The binder covered a largely helical face of a carrier domain-containing protein from Dictyobacter, where exposed hydrophobic side chains lay among polar and charged ones. All structures and binding outcomes described here came from computation, not from measurement.

The target sequence was: MTHNSREQDIYPRVATIIRHQVDEDDEITLDTDLLTDLGIESLSFIEIGLAMEKAFGQQFPIADLKRCTTVGDLVQLVIKKVPEEEAASK

The starting binder, a 74-residue minibinder, was: PSLFVREKIREVRKEFNPILDEIIEIADQIAEELGPENEELQEEVLRIADEILKALAFIFRDWKRRLREADENQ

The binder met this face with two helices. From the first, R13, F16, N17, L20 and D21 reached target residues E41 to S44, E47 and K66. From the second, D50, L53, K54, A57, F60 and K64 reached target L43, I46, E47, L50 and F60 to I62. Every mutation was made in the binder, and each mutant was compared with the current lead, the best design up to that point.

## Position 61

The mutant with R to Q at position 61 was a keeper, predicted to bind far better than the starting design. The arginine had only grazed target E47, L50 and A51, whereas the glutamine settled against E47. A shorter, neutral side chain may have fitted this spot more easily, though the contacts hardly explained so large a gain. The mutant became the current lead.

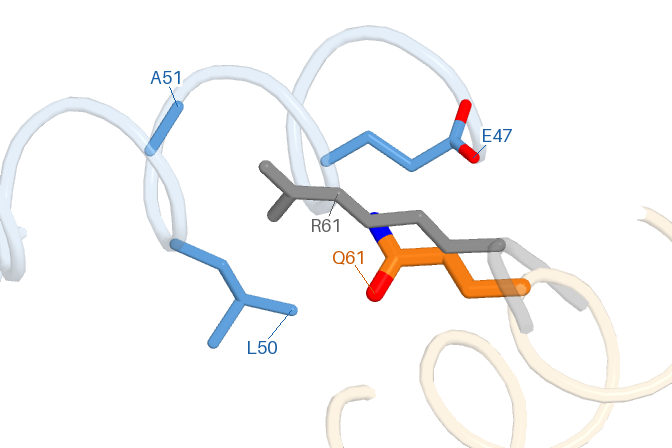
R to Q at position 61 beside target E47, L50 and A51, with the old side chain gray, the new one orange and target residues blue. Only one of the repeated predictions is pictured each time, with dashes for its possible hydrogen bonds; the description keeps to bonds found in a majority of the models.

## Position 32

The binder was next changed by E to D at position 32, with no net effect on predicted binding. Neither acidic side chain, on the first helix, made lasting contact with the target. The current lead was retained.

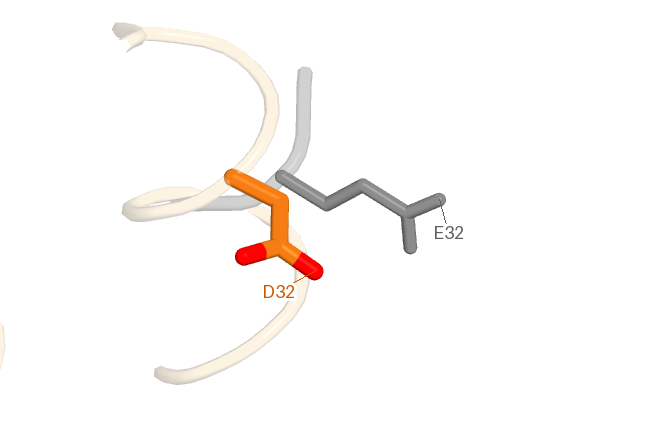
E to D at position 32, with no target residue near enough to draw.

## Positions 53 and 54

With L to M at position 53 and K to L at position 54, the mutant was computed to perform far worse than the current lead. The methionine kept target I62 but lost I46, while the new leucine lay against target L50 as the lysine had. Elsewhere, binder L20 picked up I46 and binder D50 left target P61. The blame could not be divided between the mutations.

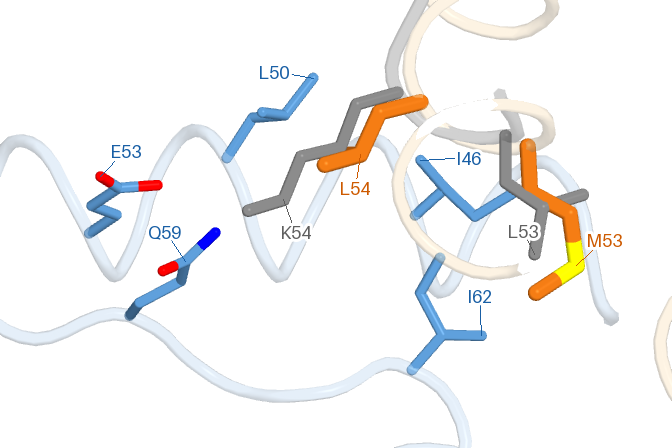
L to M at position 53 and K to L at position 54, near target I46, L50 and I62.

## Positions 21 and 60

D to E at position 21 with F to I at position 60 was, in a word, worse, and by a wide predicted margin. The glutamate kept the salt bridge to target K66 and stayed near the like-charged E41, but now hydrogen-bonded to the backbone of S42. The isoleucine touched target L43 without reaching E47, as the phenylalanine had. Binder F16, D50 and F58 also lost contacts, suggesting a wider loosening despite new hydrogen bonds from R13 and N17.

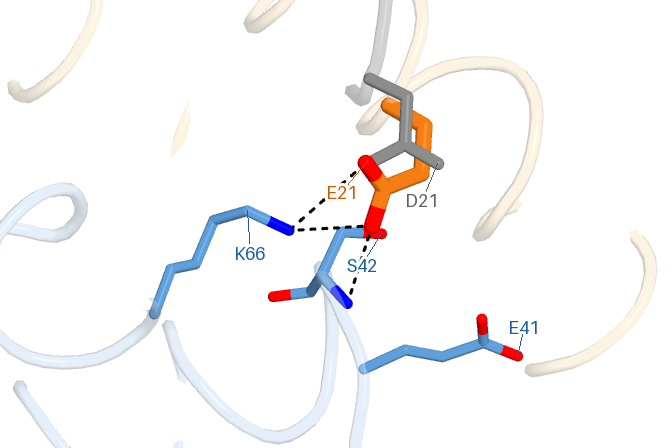
D to E at position 21, beside target E41, S42 and K66.

## Positions 13 and 20

R to L at position 13 with L to R at position 20 was a large loss for predicted binding, and the mutant could not be placed reliably on the target. R13 had rested on target L43, hydrogen-bonded to S44 and formed a salt bridge with E47, while L20 had covered S42 and L43. Removing those polar bonds or pushing a charge against L43 could each have been costly.

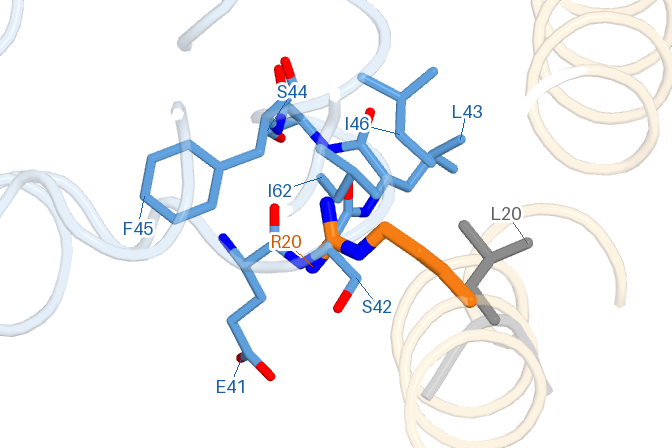
L to R at position 20, laid onto the earlier design's pose near target S42, L43 and I46.

## Positions 57 and 58

The mutant with A to G at position 57 and F to R at position 58 was one to keep, with better predicted binding. The alanine had pressed against target I46, which the glycine only brushed, and the arginine took over the phenylalanine's contact with target L50. Binder L20 gained I46, while K54 gained target I62 and a hydrogen bond to the backbone of target F60. The helices may have seated more snugly, though neither mutation could be credited alone. Both entered the current lead.

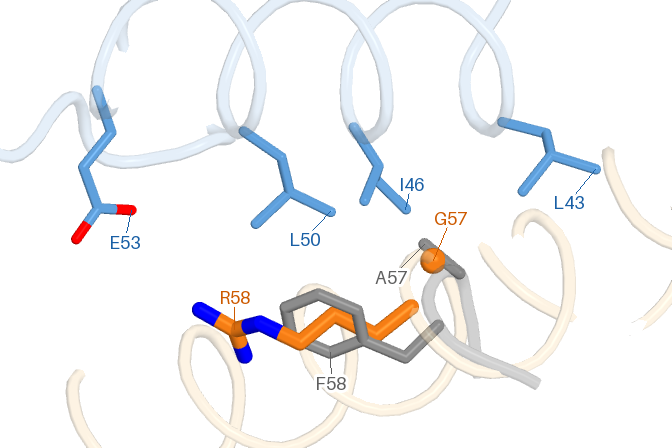
A to G at position 57 and F to R at position 58, near target L43, I46, L50 and E53.

## Position 53

Changing L to Y at position 53 severely impaired predicted binding. Both side chains lay against target I46 and I62, so the contacts did not explain the loss. A rigid ring with a polar hydroxyl may have matched these branched aliphatic residues less well than leucine did.

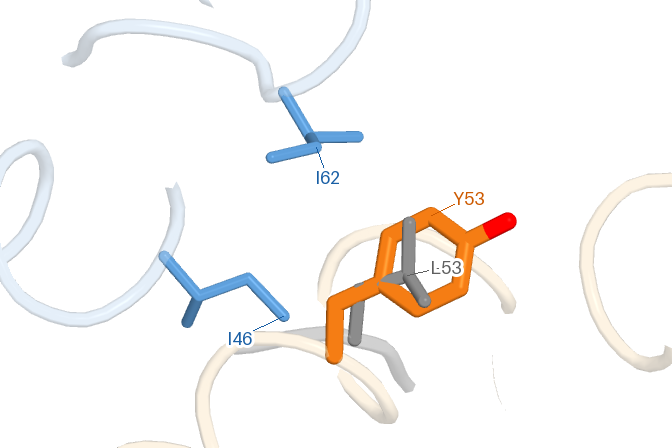
L to Y at position 53, beside target I46 and I62.

## Position 50

The mutant with D to L at position 50 was predicted to perform worse than the current lead. The aspartate had hydrogen-bonded to the backbone of target I62, which a leucine side chain cannot do, and the replacement merely skimmed Q59, P61 and I62. Binder K54 lost its own backbone bond, and L53 and I24 lost packing. New polar contacts, including salt bridges to target E53 and D23, evidently did not compensate.

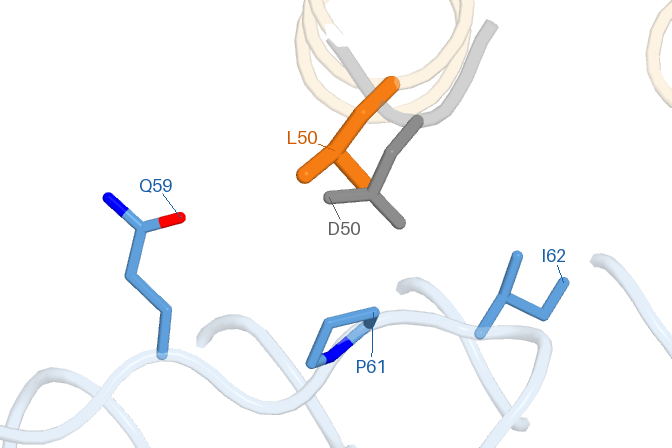
D to L at position 50, near target Q59, P61 and I62.

## Position 53 again

For L to Q at position 53, the predicted verdict was simply worse. The glutamine still reached target I46 and I62, and binder N17 gained contacts with target E41 and S42. The likely cost was a polar amide lying against hydrocarbon that offered it no hydrogen-bonding partner.

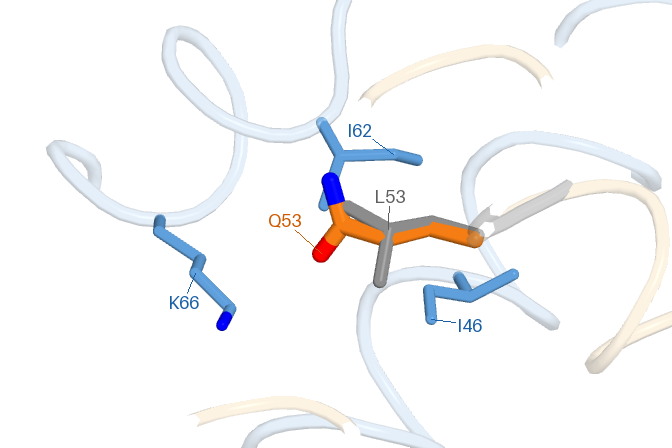
L to Q at position 53, near target I46, I62 and K66.

## Positions 53 and 57

L to M at position 53 with G to H at position 57 meant a heavy loss of predicted binding. The methionine retained target I46 and I62, and the histidine added contact with I46 and a hydrogen bond to E47. However, binder K54 lost target F60 and I62, and R58 lost target L50. The histidine's bulk may have propped the second helix away, although the methionine could also have contributed.

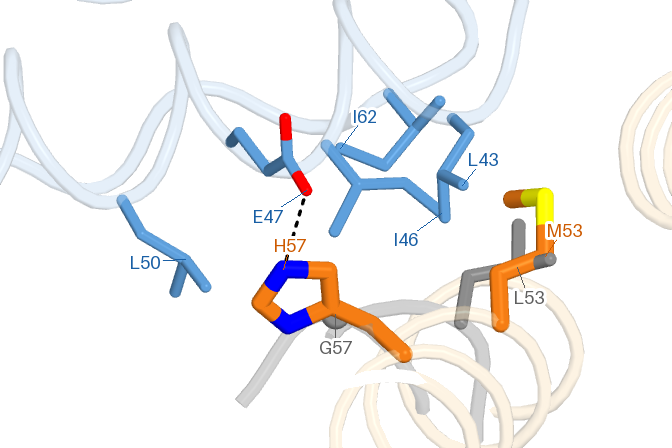
L to M at position 53 and G to H at position 57, near target I46, E47, L50 and I62.

## Positions 13 and 17

The mutant with R to Q at position 13 and N to R at position 17 was dropped, being predicted to bind far worse. The glutamine preserved contact with target L43 and S44 but could not form the salt bridge to E47. The new arginine traded the asparagine's bond to the L43 backbone for a salt bridge with target E41, and binder D21 lost its bond to S42. A new ion pair apparently did not make up for these losses.

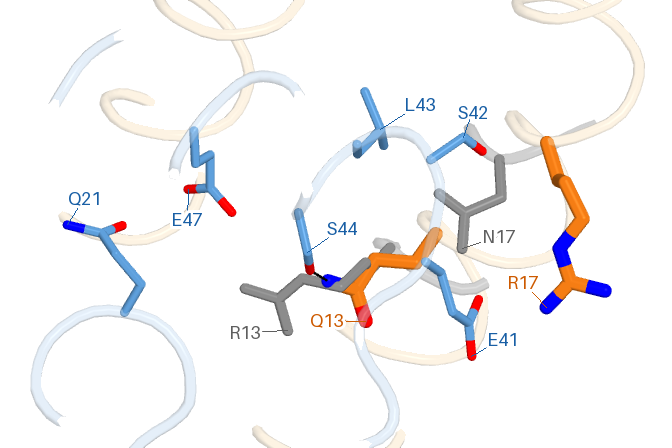
R to Q at position 13 and N to R at position 17, near target E41, S42, L43, S44 and E47.

## Position 13

The binder was changed by R to N at position 13, and predicted binding was impaired. The short asparagine lost the bonds to target S44 and E47 and made only glancing contact with L43. This single mutation suggested that arginine's reach and positive charge were both useful here.

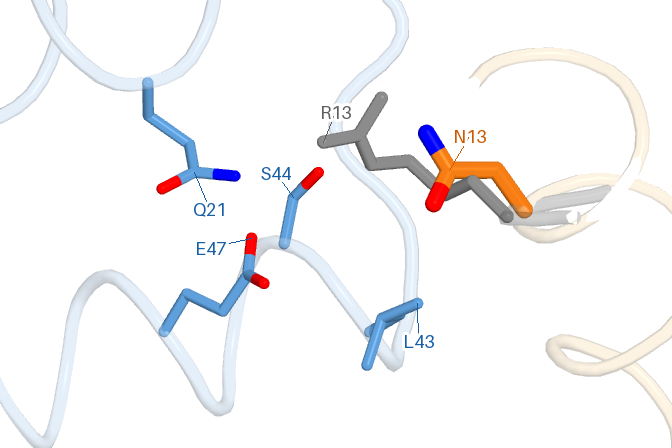
R to N at position 13, near target L43, S44 and E47.

## Positions 13 and 53

With R to L at position 13 and L to I at position 53, the mutant was computed to fare far worse than the current lead, and no trustworthy binding arrangement emerged. Leucine could not supply R13's bonds to target S44 and E47, and isoleucine's branching may have altered the fit against I46 and I62. Both mutants carrying L13 had lacked a reliable placement, which cast suspicion on it without isolating it.

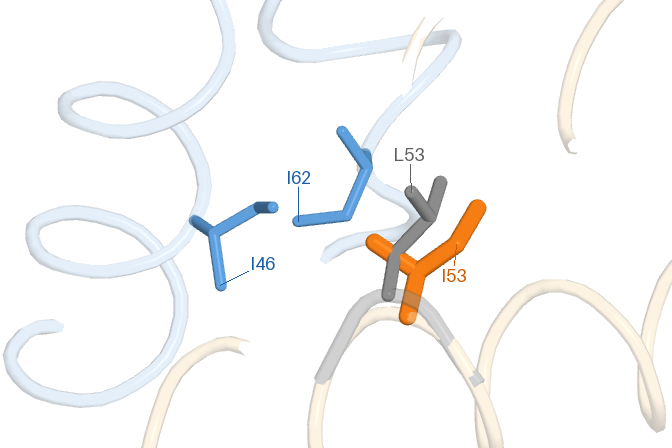
L to I at position 53, with target I46 and I62.

## Positions 17 and 60

N to R at position 17 with F to W at position 60 was best summed up as neutral for predicted binding. The arginine gave up the bond to the target L43 backbone and leaned on E41. The tryptophan kept the phenylalanine's contacts with L43 and E47 and added a hydrogen bond to E47. Binder L20 lost target S42, and D21 lost its salt bridge to K66. Gains and losses may have cancelled, and the current lead stood.

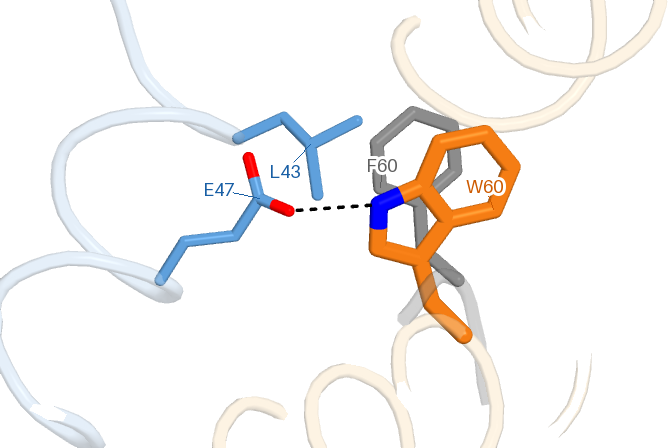
F to W at position 60, beside target L43 and E47.

## Position 54

K to L at position 54 was a large loss for predicted binding. The leucine kept contact with target L50 and I62 and added Q59, but could not hydrogen-bond to the backbone of target F60. Lysine apparently served twice over, packing with its hydrocarbon stem and bonding with its amino tip. This mutation might therefore have accounted for the earlier loss when it was paired with M53.

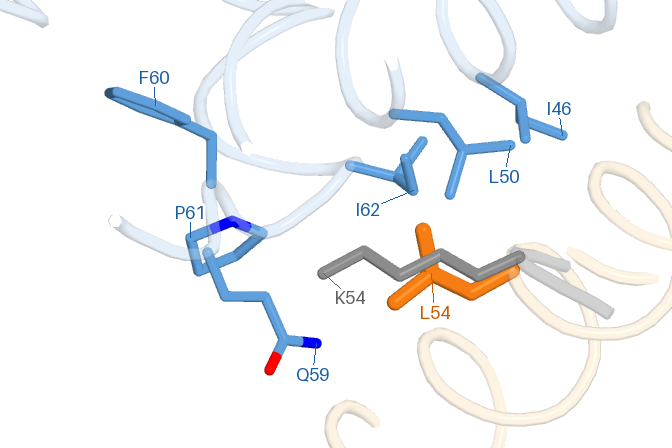
K to L at position 54, near target L50, Q59, F60 and I62.

## Positions 33 and 52

The mutant with E to A at position 33 and I to L at position 52 was a keeper, predicted to bind better. Neither position held a lasting contact with the target before or after, so the interface offered no explanation. Alanine and leucine both favor helices and may have steadied the binder's fold. Both were carried forward in the current lead.

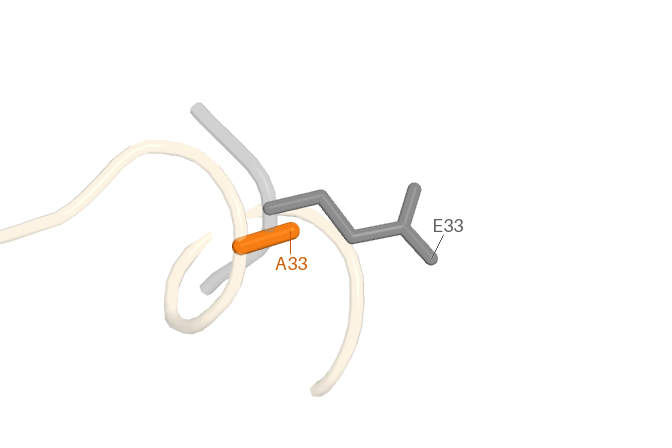
E to A at position 33, with no target residue within drawing range.

## Position 53 revisited

Changing L to W at position 53 greatly weakened predicted binding. The tryptophan spread beyond target I46 and I62 to S42 and K66, and binder N17 gained contacts. Meanwhile binder R13 lost its bond to target S44, I24 left K66, and D50 left P61. As with tyrosine, a large ring seemed a poor fit, and here it may have displaced its neighbors.

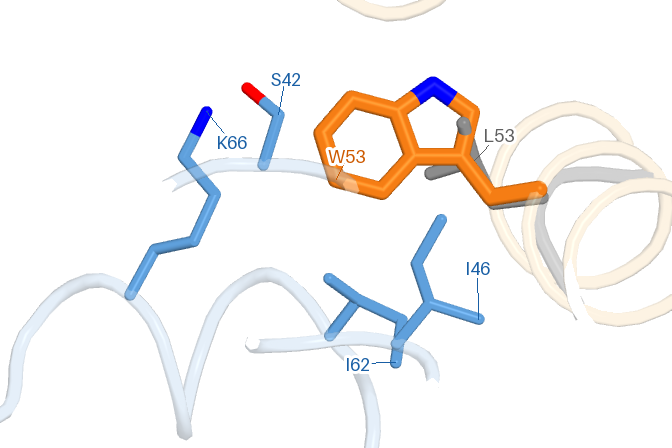
L to W at position 53, among target S42, I46, I62 and K66.

## Positions 54 and 68

With K to R at position 54 and R to H at position 68, the mutant was predicted to perform worse than the current lead. R54 kept contact with target L50 and I62 and gained a salt bridge to target E53, but lacked the lysine's hydrogen bonds to Q59 and the F60 backbone. H68 lost the arginine's faint contact with target D23. The missing hydrogen bonds were a plausible cause, consistent with the leucine result at position 54, though not an isolated one.

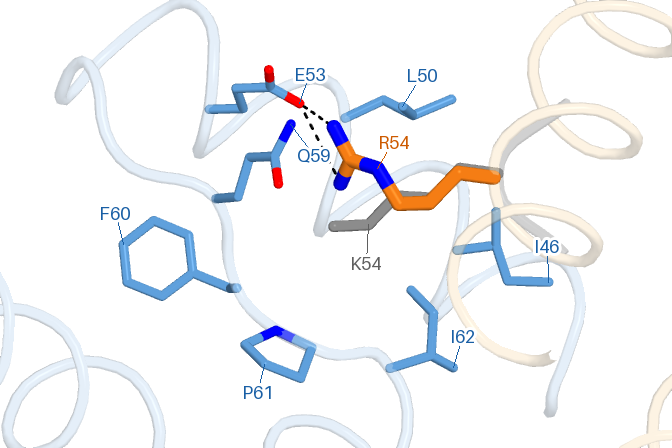
K to R at position 54, near target L50, E53, Q59, F60 and I62.

## Position 64

K to R at position 64 was, in a word, neutral for predicted binding. The arginine preserved the salt bridge to target E47 and added hydrogen bonds to target Q21 and the backbone of H20. These brought no evident benefit, perhaps because exposed polar groups bond about as well to water. The lysine stayed.

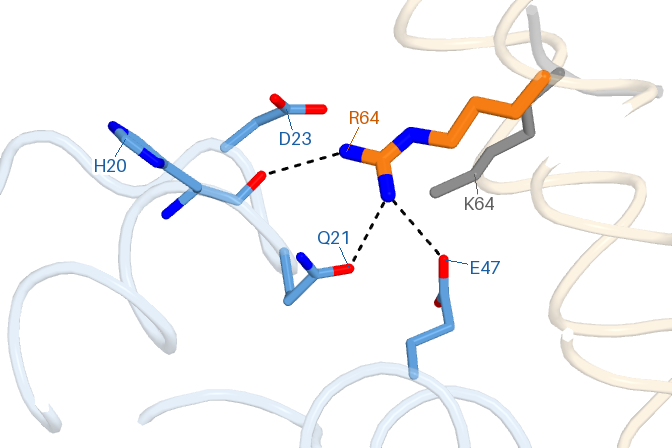
K to R at position 64, near target H20, Q21, D23 and E47.

## The resulting binder

The best design was the lead that acquired A33 and L52, and it also carried Q61, G57 and R58. It was predicted to bind far better than the starting design, with a confidently modelled interface.

Its sequence was: PSLFVREKIREVRKEFNPILDEIIEIADQIAEALGPENEELQEEVLRIADELLKALGRIFQDWKRRLREADENQ

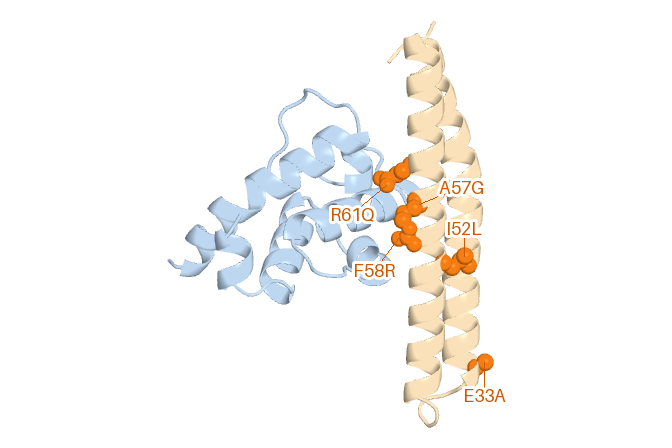
The whole complex, with the target pale blue, the binder pale orange and side chains differing from the start as orange spheres.

## What this target favored

The predictions favored aliphatic packing ringed by well-placed polar bonds. Binder F16, L20 and L53 covered the hydrophobic patch of target L43, I46 and I62. Leucine was preferred at position 53, where aromatic rings and a polar amide each fared worse. Position 57 did well with very little bulk, and position 60 with an aromatic ring over target L43 and E47, although both were tested only in paired mutations.

Around that patch, the predictions favored arginine at position 13 for target S44 and E47, aspartate at 50 for the I62 backbone, and lysine at 54 for Q59 and the F60 backbone. Near target E47, glutamine was preferred to arginine at position 61, while either lysine or arginine served at 64. Binder D21 remained paired with target S42 and K66.

The changes to avoid, by these predictions, were hydrophobic replacements for the polar anchors at 13, 50 and 54, and extra bulk at 53 and probably 57. New contacts seldom helped when established ones were lost in exchange.